Side-chain replacements in a nanobody designed against papillomavirus E6

The target was protein E6 of Micromys minutus papillomavirus.

Target sequence: MPQPTRPYSFMELCREYTLEQLLKFLNVTLDTLMLPCHFCSSFMDLNNKASYLASQLKVIVKDCCFKGACIKCRRKLAFAERQKYQVCVGEADLVEAMVGSHVINLTVRCSECLALLTASEKLDAKCELQTFILVRHMWRTSCRACRTPAIEC

Starting nanobody (VHH) sequence: QLQLVETGGGLVKPGGSLRLSCVVSGFIDDDSYLAWVRQAPGKELEWVSSINIGDGSTYYEDSVKGRFTISTDNAKNTLYLQMSSLKPEDTAVYYCARYKLLIYGIYYDHWGQGTQVTVSS

Folding the sequences together gives this model.
């Protein structure tokens, strides 16, 4: 039997929020939100919260508390996920052939920290012939922050 | 290797009841959700109900609340969907699935083969 390719959004299931949606719901600013990391229990500083927001990551709801994941724990999660669920690797041209669209239109996350890649980061990855890794159902490559300083083509 | 096998589908009249079963074999960790997902003819997949393996919390799509009950029997490693007050619009193939809440979204990584439920006069 063919596998379903587009399950329903979890937002309809249990009110999952991005950090942006949580801020609107609580009517607070990023600076004032007290957001602990689910994995290490430390409160996330503004840099960690800003990274989480920019990456459009989901808020974790557990024990009537809203939690996130700090950058350090995101890197551990990303590493563990790659070890267990890596499917294949390829350069951007192979990826584009497999998905049938240009990489700029593809959702790509960072292989190291799960940050959402911008259009310019995806173009840089293509130009520099970076390796893309398929982990579960999502293509990954390194974001600008996780690359070495020489990221220009 | 996690495997999911559905049984219990069939033909039932409107207002009737059915119980779907999903036998779970293999390891399932406590950060997993088990779900029922259905697909009516010519329609997209529709999530119906989920249960959190870790804490037993249950969730229902609005159109089935009060009519359907999700449950598990840990002794038999079986997930159930008790369906009552069935309507013709409940006609679909019902799949058992496992998903996890990942920090970037949900991901359904295991599916059963599906069981047909037909609600018809």
């Amino acid at each position: 039997m063919p596998q379903p390719t587009r399950p329903y959004s979890f937002m309809e299931l249990c009110r999952e929020y991005t950090l942006e949606q949580l801020l609107k719901f609580l009517n607070v600013t990023l600076d004032t939100l007290m957001l602990p990391c689910h994995f290490c229990s430390s409160f996330m500083d503004l840099n960690n919260k800003a990274s989480y927001l920019a990456s459009q990551l989901k808020v974790i709801v557990k024990d009537c508390c809203f939690k996130g994941a700090c950058i350090k724990c995101r890197r551990k999660l990303a590493f563990a996920e790659r070890q267990k669920y890596q499917v294949c690797v390829g350069e951007a041209d192979l990826v584009e052939a497999m998905v049938g669209s240009h990489v700029i239109n593809l959702t790509v996350r960072c292989s190291e920290c799960l940050a959402l890649l911008t259009a310019s980061e995806k173009l840089d990855a293509k130009c520099e012939l970076q390796t893309f890794i398929l982990v579960r159902h999502m293509w990954r490559t390194s974001c600008r922050a996780c690359r070495t300083p020489a990221i220009e083509c | 290797q996690l495997q999911l096998v559905e049984t219990g589908g069939g033909l039932v009249k409107p207002g009737g009841s059915l119980r779907l079963s999903c036998v779970v074999s293999g390891f399932i960790d406590d950060d997993s959700y088990l779900a029922w997902v259905r697909q009516a003819p010519g329609k997209e997949l529709e999530w119906v109900s989920s249960i959190n393996i870790g804490d037993g919390s249950t969730y229902y799509e609005d159109s089935v609340k009060g009519r359907f009950t999700i449950s598990t029997d840990n002794a038999k490693n079986t997930l159930y969907l008790q369906m009552s007050s069935l309507k013709p619009e409940d006609t679909a193939v019902y799949y058992c699935a496992r998903y996890k809440l990942l920090i970037y979204g949900i991901y359904y990584d295991h599916w059963g083969q599906g069981t047909q439920v037909t609600v018809s006069s």

The site on E6 took in the proline-rich N-terminus, the helix that follows it, the stretch from L57 to K62, helical residues around E81, and the segment from R136 to R140. It mixed nonpolar side chains with charged ones. Residues are numbered sequentially along each chain, not by an antibody scheme. All structures and outcomes described here were computed by a model, and none was measured in a laboratory.

1. The first variant combined L101→I and I103→L in CDR3, and predicted affinity rose over the start. Position 101 had no steady contact with either side chain. Residue 103 kept its backbone hydrogen bond to target K58 and its packing against I60 and L114, but exchanged target L57 for A69. Leucine, branching farther from the backbone, may have fitted this nonpolar patch better, although neither replacement was tested alone. Binder I106 also gained a backbone hydrogen bond to target E16. Both replacements were carried forward.

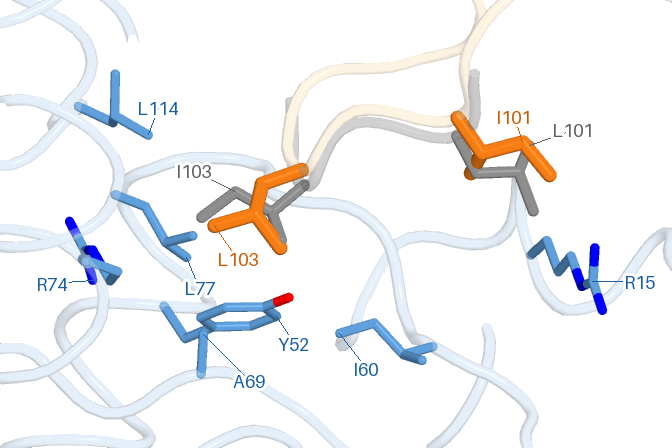
I103→L and L101→I near target I60, A69 and L114, with old side chains gray, new ones orange and target residues blue. Here and below, any dashes link polar atoms that lie close in one sampled model; the text counts only contacts that most of the models share.

2. I106→S in CDR3 was predicted to be harmful. Isoleucine had rested against target E16 and formed a backbone hydrogen bond to it, whereas the smaller serine hardly reached it. The binder shifted, and its framework residues V37 and L45 left target P4, suggesting that I106 had helped hold this pose.

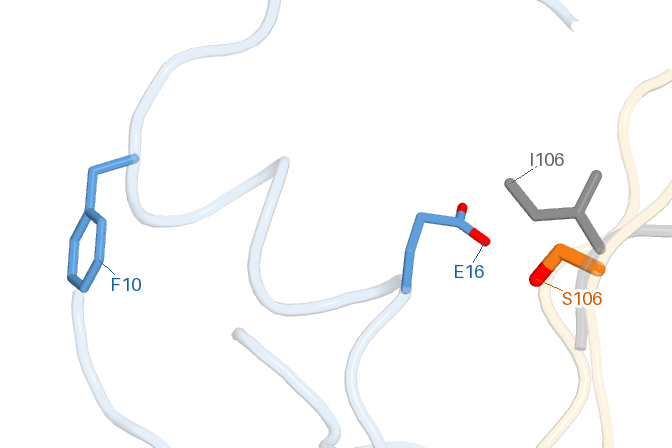
I106→S with target F10 and E16.

3. I101→F in CDR3 left predicted affinity about unchanged. The larger ring reached target R15 and E16, where isoleucine had held no steady contact. However, the binder moved and lost framework packing on target P2 and P4, so gains and losses may have cancelled. The first variant remained the best design so far.

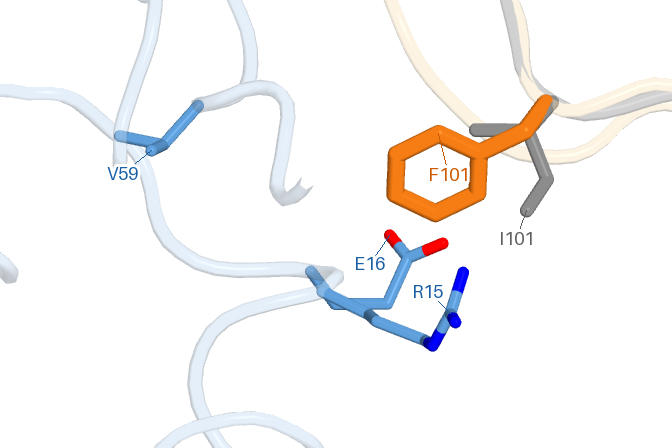
I101→F with target R15, E16 and V59.

4. Together, the CDR3 replacements Y99→W, I101→F and I106→S were expected to hurt. Two previously unengaged positions found partners, W99 on target M1 and F101 on target K58 and I60, while S106 gave up the hydrogen bond to target E16. The binder moved, and its L45 lost target P2 and P4. The added aromatic packing apparently did not compensate, and the variant was set aside.

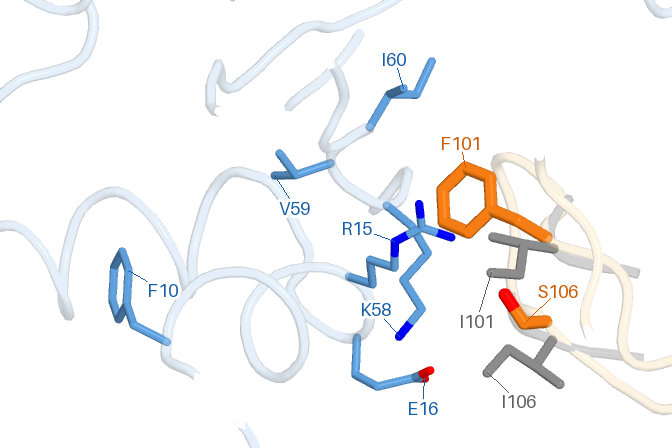
I106→S and I101→F with target E16, K58 and I60.

5. With I101→F, I106→S and Y107→E in CDR3, predicted affinity increased. F101 lay against target K58 and I60, whose aliphatic carbons can support a ring, and S106 had no steady partner. Y107 had packed against target Q3 and H137; glutamate only grazed these and R136. Binder R98 gained a hydrogen bond to target Y85, and binder K100 no longer sat near the like charges of target K84 and R136. An acid may have suited this basic surface, but Y107→E was never isolated. All three replacements were kept.

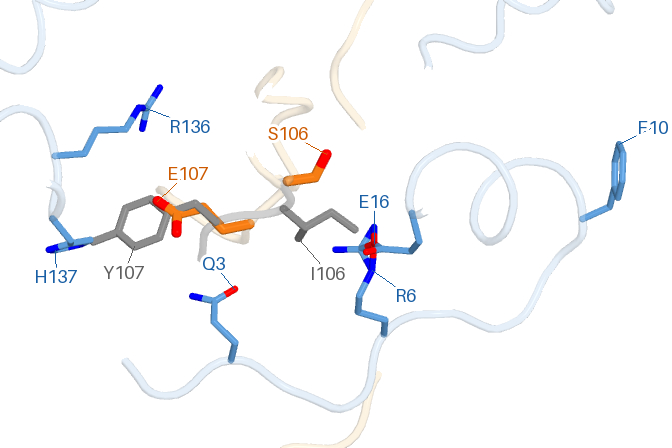
I106→S and Y107→E with target Q3, E16, R136 and H137.

6. Y108→V in CDR3 made the nanobody less likely to bind, by the model. Tyrosine had lain against target Q3 and P4, with a backbone hydrogen bond to Q3. Valine instead paired its backbone with that of target Y8 in a displaced pose. Aromatic rings pack well on proline, and the short valine probably could not substitute.

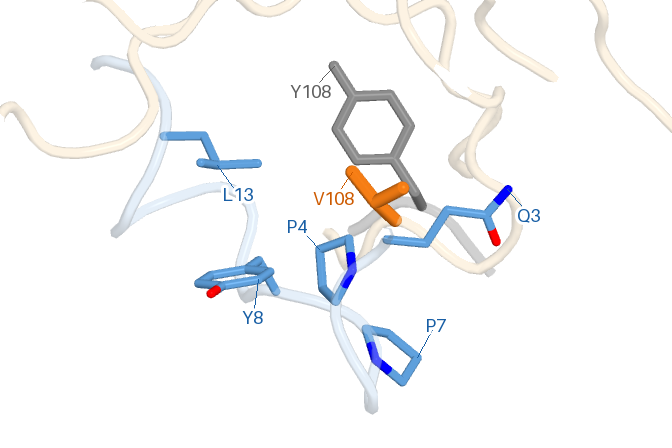
Y108→V with target Q3, P4 and Y8.

7. Predicted affinity fell with Y99→W and K100→A in CDR3. Tyrosine had only brushed target E16, and tryptophan settled on target C14; alanine lost the lysine's marginal contact with target R136. The binder moved and gained salt bridges elsewhere, but its F101 left target K58 and its L45 left target P4. Both variants containing W99 fared worse, though neither isolated it.

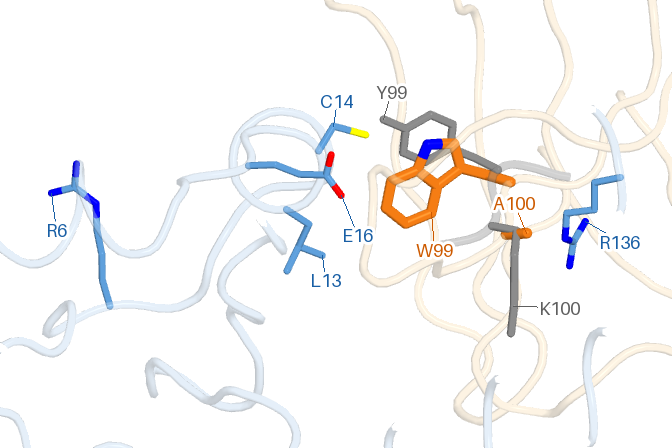
Y99→W and K100→A with target C14, E16 and R136.

8. Y33→H in CDR1, with Y104→L and S106→D in CDR3, was predicted to be very harmful. The model could not place the binder reliably, so only the former contacts offered clues. Y33 and S106 had made little or no contact, but Y104 had hydrogen-bonded to target E81 and R140 while packing among R109, L114 and M138. A leucine side chain cannot form those bonds, making it a plausible but unproven cause.

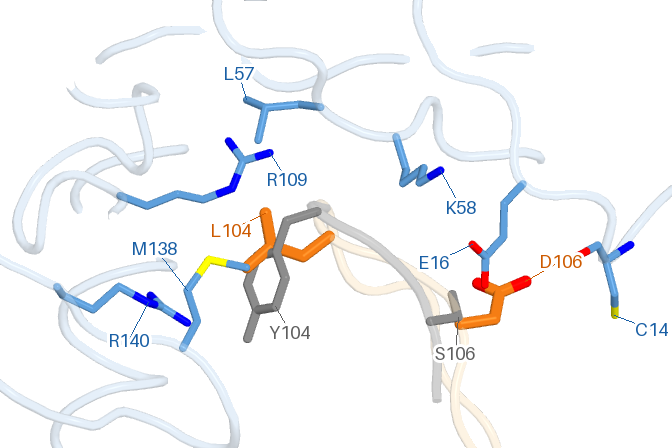
Y104→L and S106→D with target E16, R109, M138 and R140.

9. Combining Y59→Q in CDR2 with Y104→K and D109→Q in CDR3 sharply decreased predicted affinity, and no dependable pose emerged. Y59 had merely skimmed target S9. Lysine would have put a positive charge where Y104 had nestled against target R109 and R140, and neutral glutamine could not keep the salt bridge from D109 to target R136. Either change might have been costly.

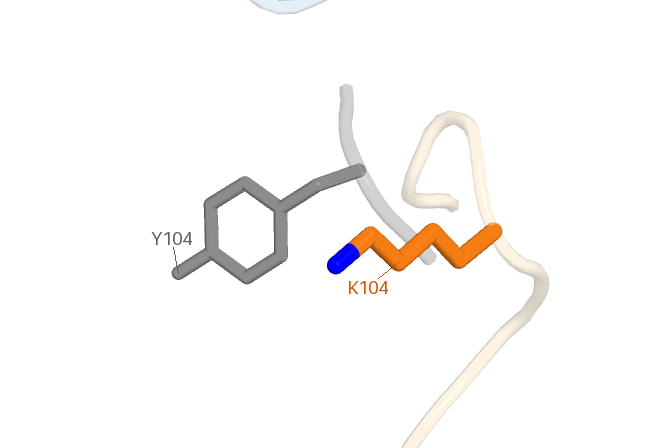
Y104→K, with the old binder laid onto the new pose and no target residue near enough to draw.

10. D31→S in CDR1, Y59→V in CDR2 and D109→Q in CDR3 were together expected to hurt greatly. The binder's placement was again uncertain. D31 and Y59 had been peripheral, whereas D109 had both packed against and charge-paired with target R136. Since Y104 was retained here, suspicion fell on the lost salt bridge, although the other replacements could have contributed.

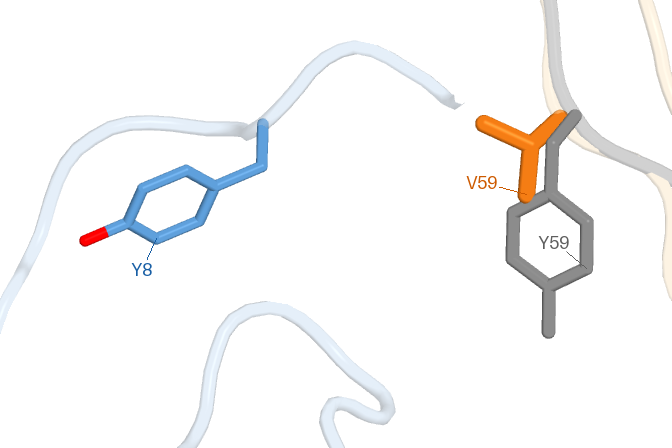
Y59→V with target Y8, the old binder laid onto the new pose.

11. The CDR3 replacements F101→Y, L103→T and Y108→L made binding far less likely, by the model, which found no convincing pose. F101 had rested on target K58 and I60, L103 on target A69 and L77, and Y108 on target Q3 and P4. Adding hydroxyl groups at two largely nonpolar contacts while removing a ring from the third may have weakened several supports at once.

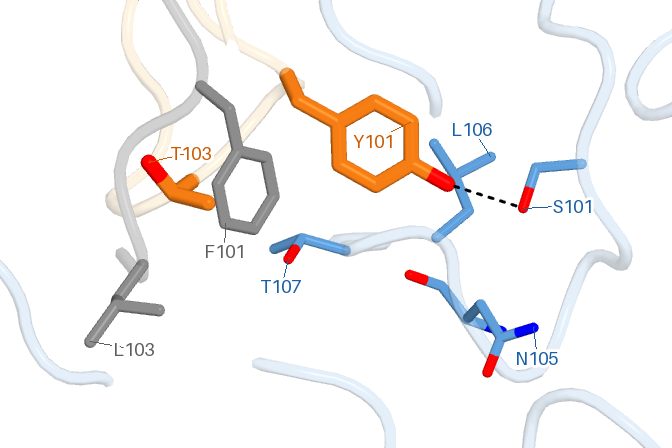
F101→Y and L103→T with target S101, N105, L106 and T107, the old binder laid onto the new pose.

12. Y108→N alone caused a steep fall in predicted affinity. No reliable pose remained to replace the one in which tyrosine had engaged target Q3 and P4. Because nonpolar valine and polar asparagine both fared worse, this CDR3 position seemed to need the tyrosine's size or flat ring.

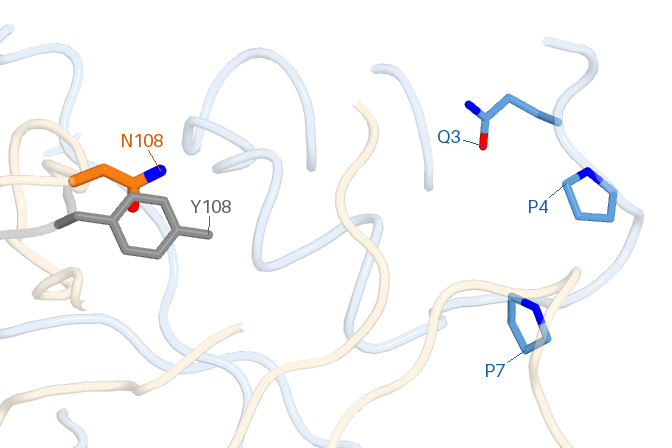
Y108→N with target Q3, P4 and P7.

13. D31→T in CDR1 was predicted to be slightly helpful. Aspartate had only grazed target H38, F39 and K62, whereas threonine packed against H38 and I60, perhaps aided by its methyl group. The neighbouring binder residue D30 gained a hydrogen bond to target H38 and a salt bridge with target K62. This variant replaced the fifth as the best design so far.

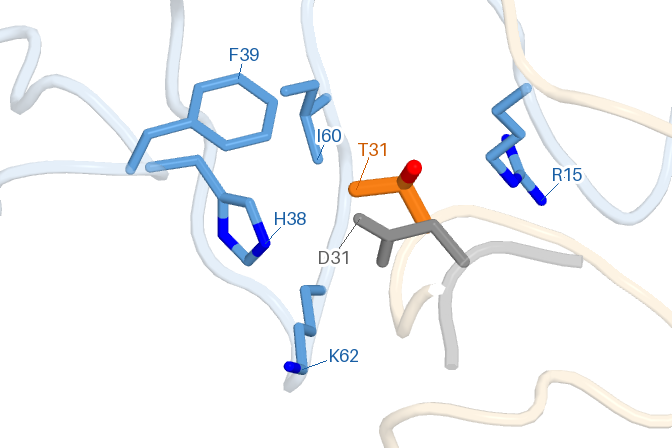
D31→T with target H38, F39, I60 and K62.

14. Predicted affinity decreased with L102→Y in CDR3. Tyrosine preserved the leucine's packing on target R136 and added a hydrogen bond to it. However, binder Y104 lost its packing on target E81 and R140, and binder D30 lost its salt bridge to target K62. The bulkier ring may have gained its bond at the expense of more valuable contacts.

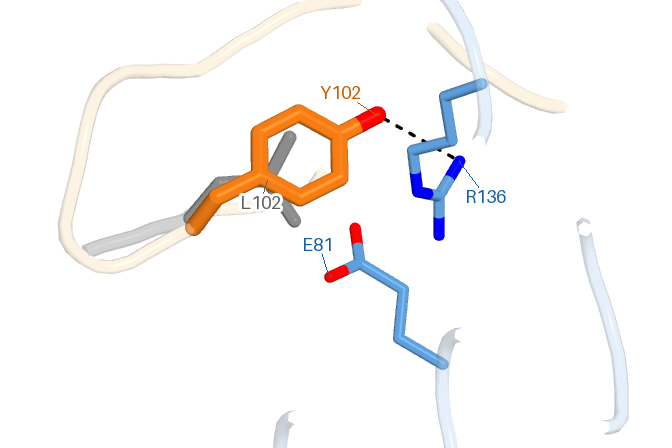
L102→Y with target E81 and R136.

15. T31→D in CDR1, N52→R in CDR2 and E107→D in CDR3 were jointly predicted to be very harmful. The reversion at 31 surrendered packing on target H38 and I60, and arginine brought a like charge near target K62, where asparagine had made no steady contact. E107 had by then formed a salt bridge with target R136; the shorter aspartate instead met target Y8 and H137 in an altered pose. All three changes could have contributed.

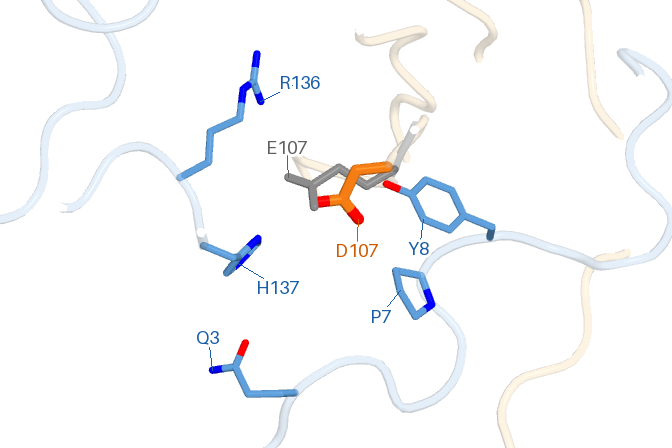
E107→D with target Y8, R136 and H137.

16. With S106→V in CDR3, predicted affinity fell sharply, and the pose became uncertain. In the best design so far, serine had hydrogen-bonded to target E16, so losing its hydroxyl may have mattered. Yet isoleucine had outperformed serine in the second variant's comparison, so any preference probably depended on the surrounding loop. The contacts did not fully explain so large a fall.

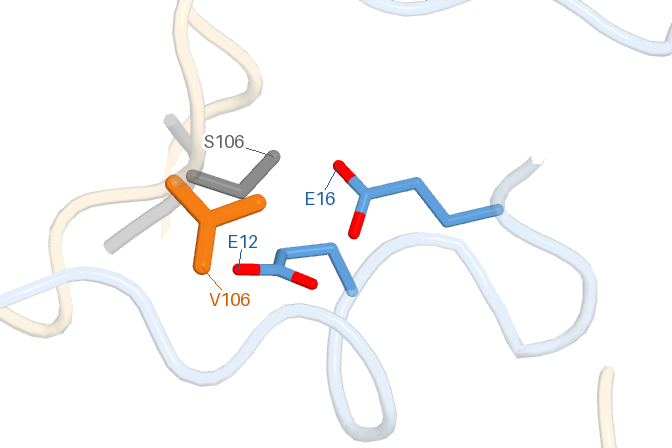
S106→V with target E12 and E16.

The best design overall was the thirteenth variant, carrying D31→T, L101→F, I103→L, I106→S and Y107→E relative to the start. Its predicted affinity was far higher than that of the starting nanobody, and its interface was modelled with moderate confidence.

Final sequence: QLQLVETGGGLVKPGGSLRLSCVVSGFIDDTSYLAWVRQAPGKELEWVSSINIGDGSTYYEDSVKGRFTISTDNAKNTLYLQMSSLKPEDTAVYYCARYKFLLYGSEYDHWGQGTQVTVSS

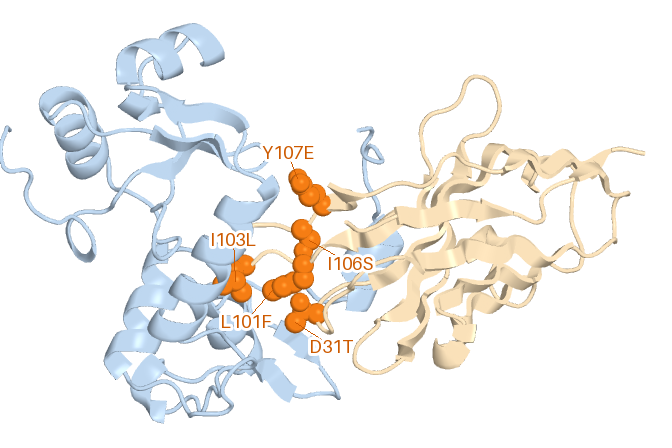
The final complex, with the target pale blue, the binder pale orange and side chains that differ from the start shown as orange spheres.

The predictions favored an interface carried mainly by CDR3. Binder Y104 offered a ring and hydrogen bonding at target E81 and R140, while Y108 covered target Q3 and P4, with framework L45 and W111 also on the target's N-terminus. Nonpolar F101 and L103 met the patch around target K58, I60 and A69, and target R136 was engaged by leucine at binder position 102 and acids at 107 and 109. In the final setting, the model slightly preferred threonine to aspartate at 31 and strongly preferred serine to valine at 106. Single replacements also argued against smaller side chains at 108 and tyrosine at 102. Less directly, combined replacements argued against removing Y104 or D109, adding tryptophan at 99, making 101 and 103 more polar, or placing a positive charge near target K62.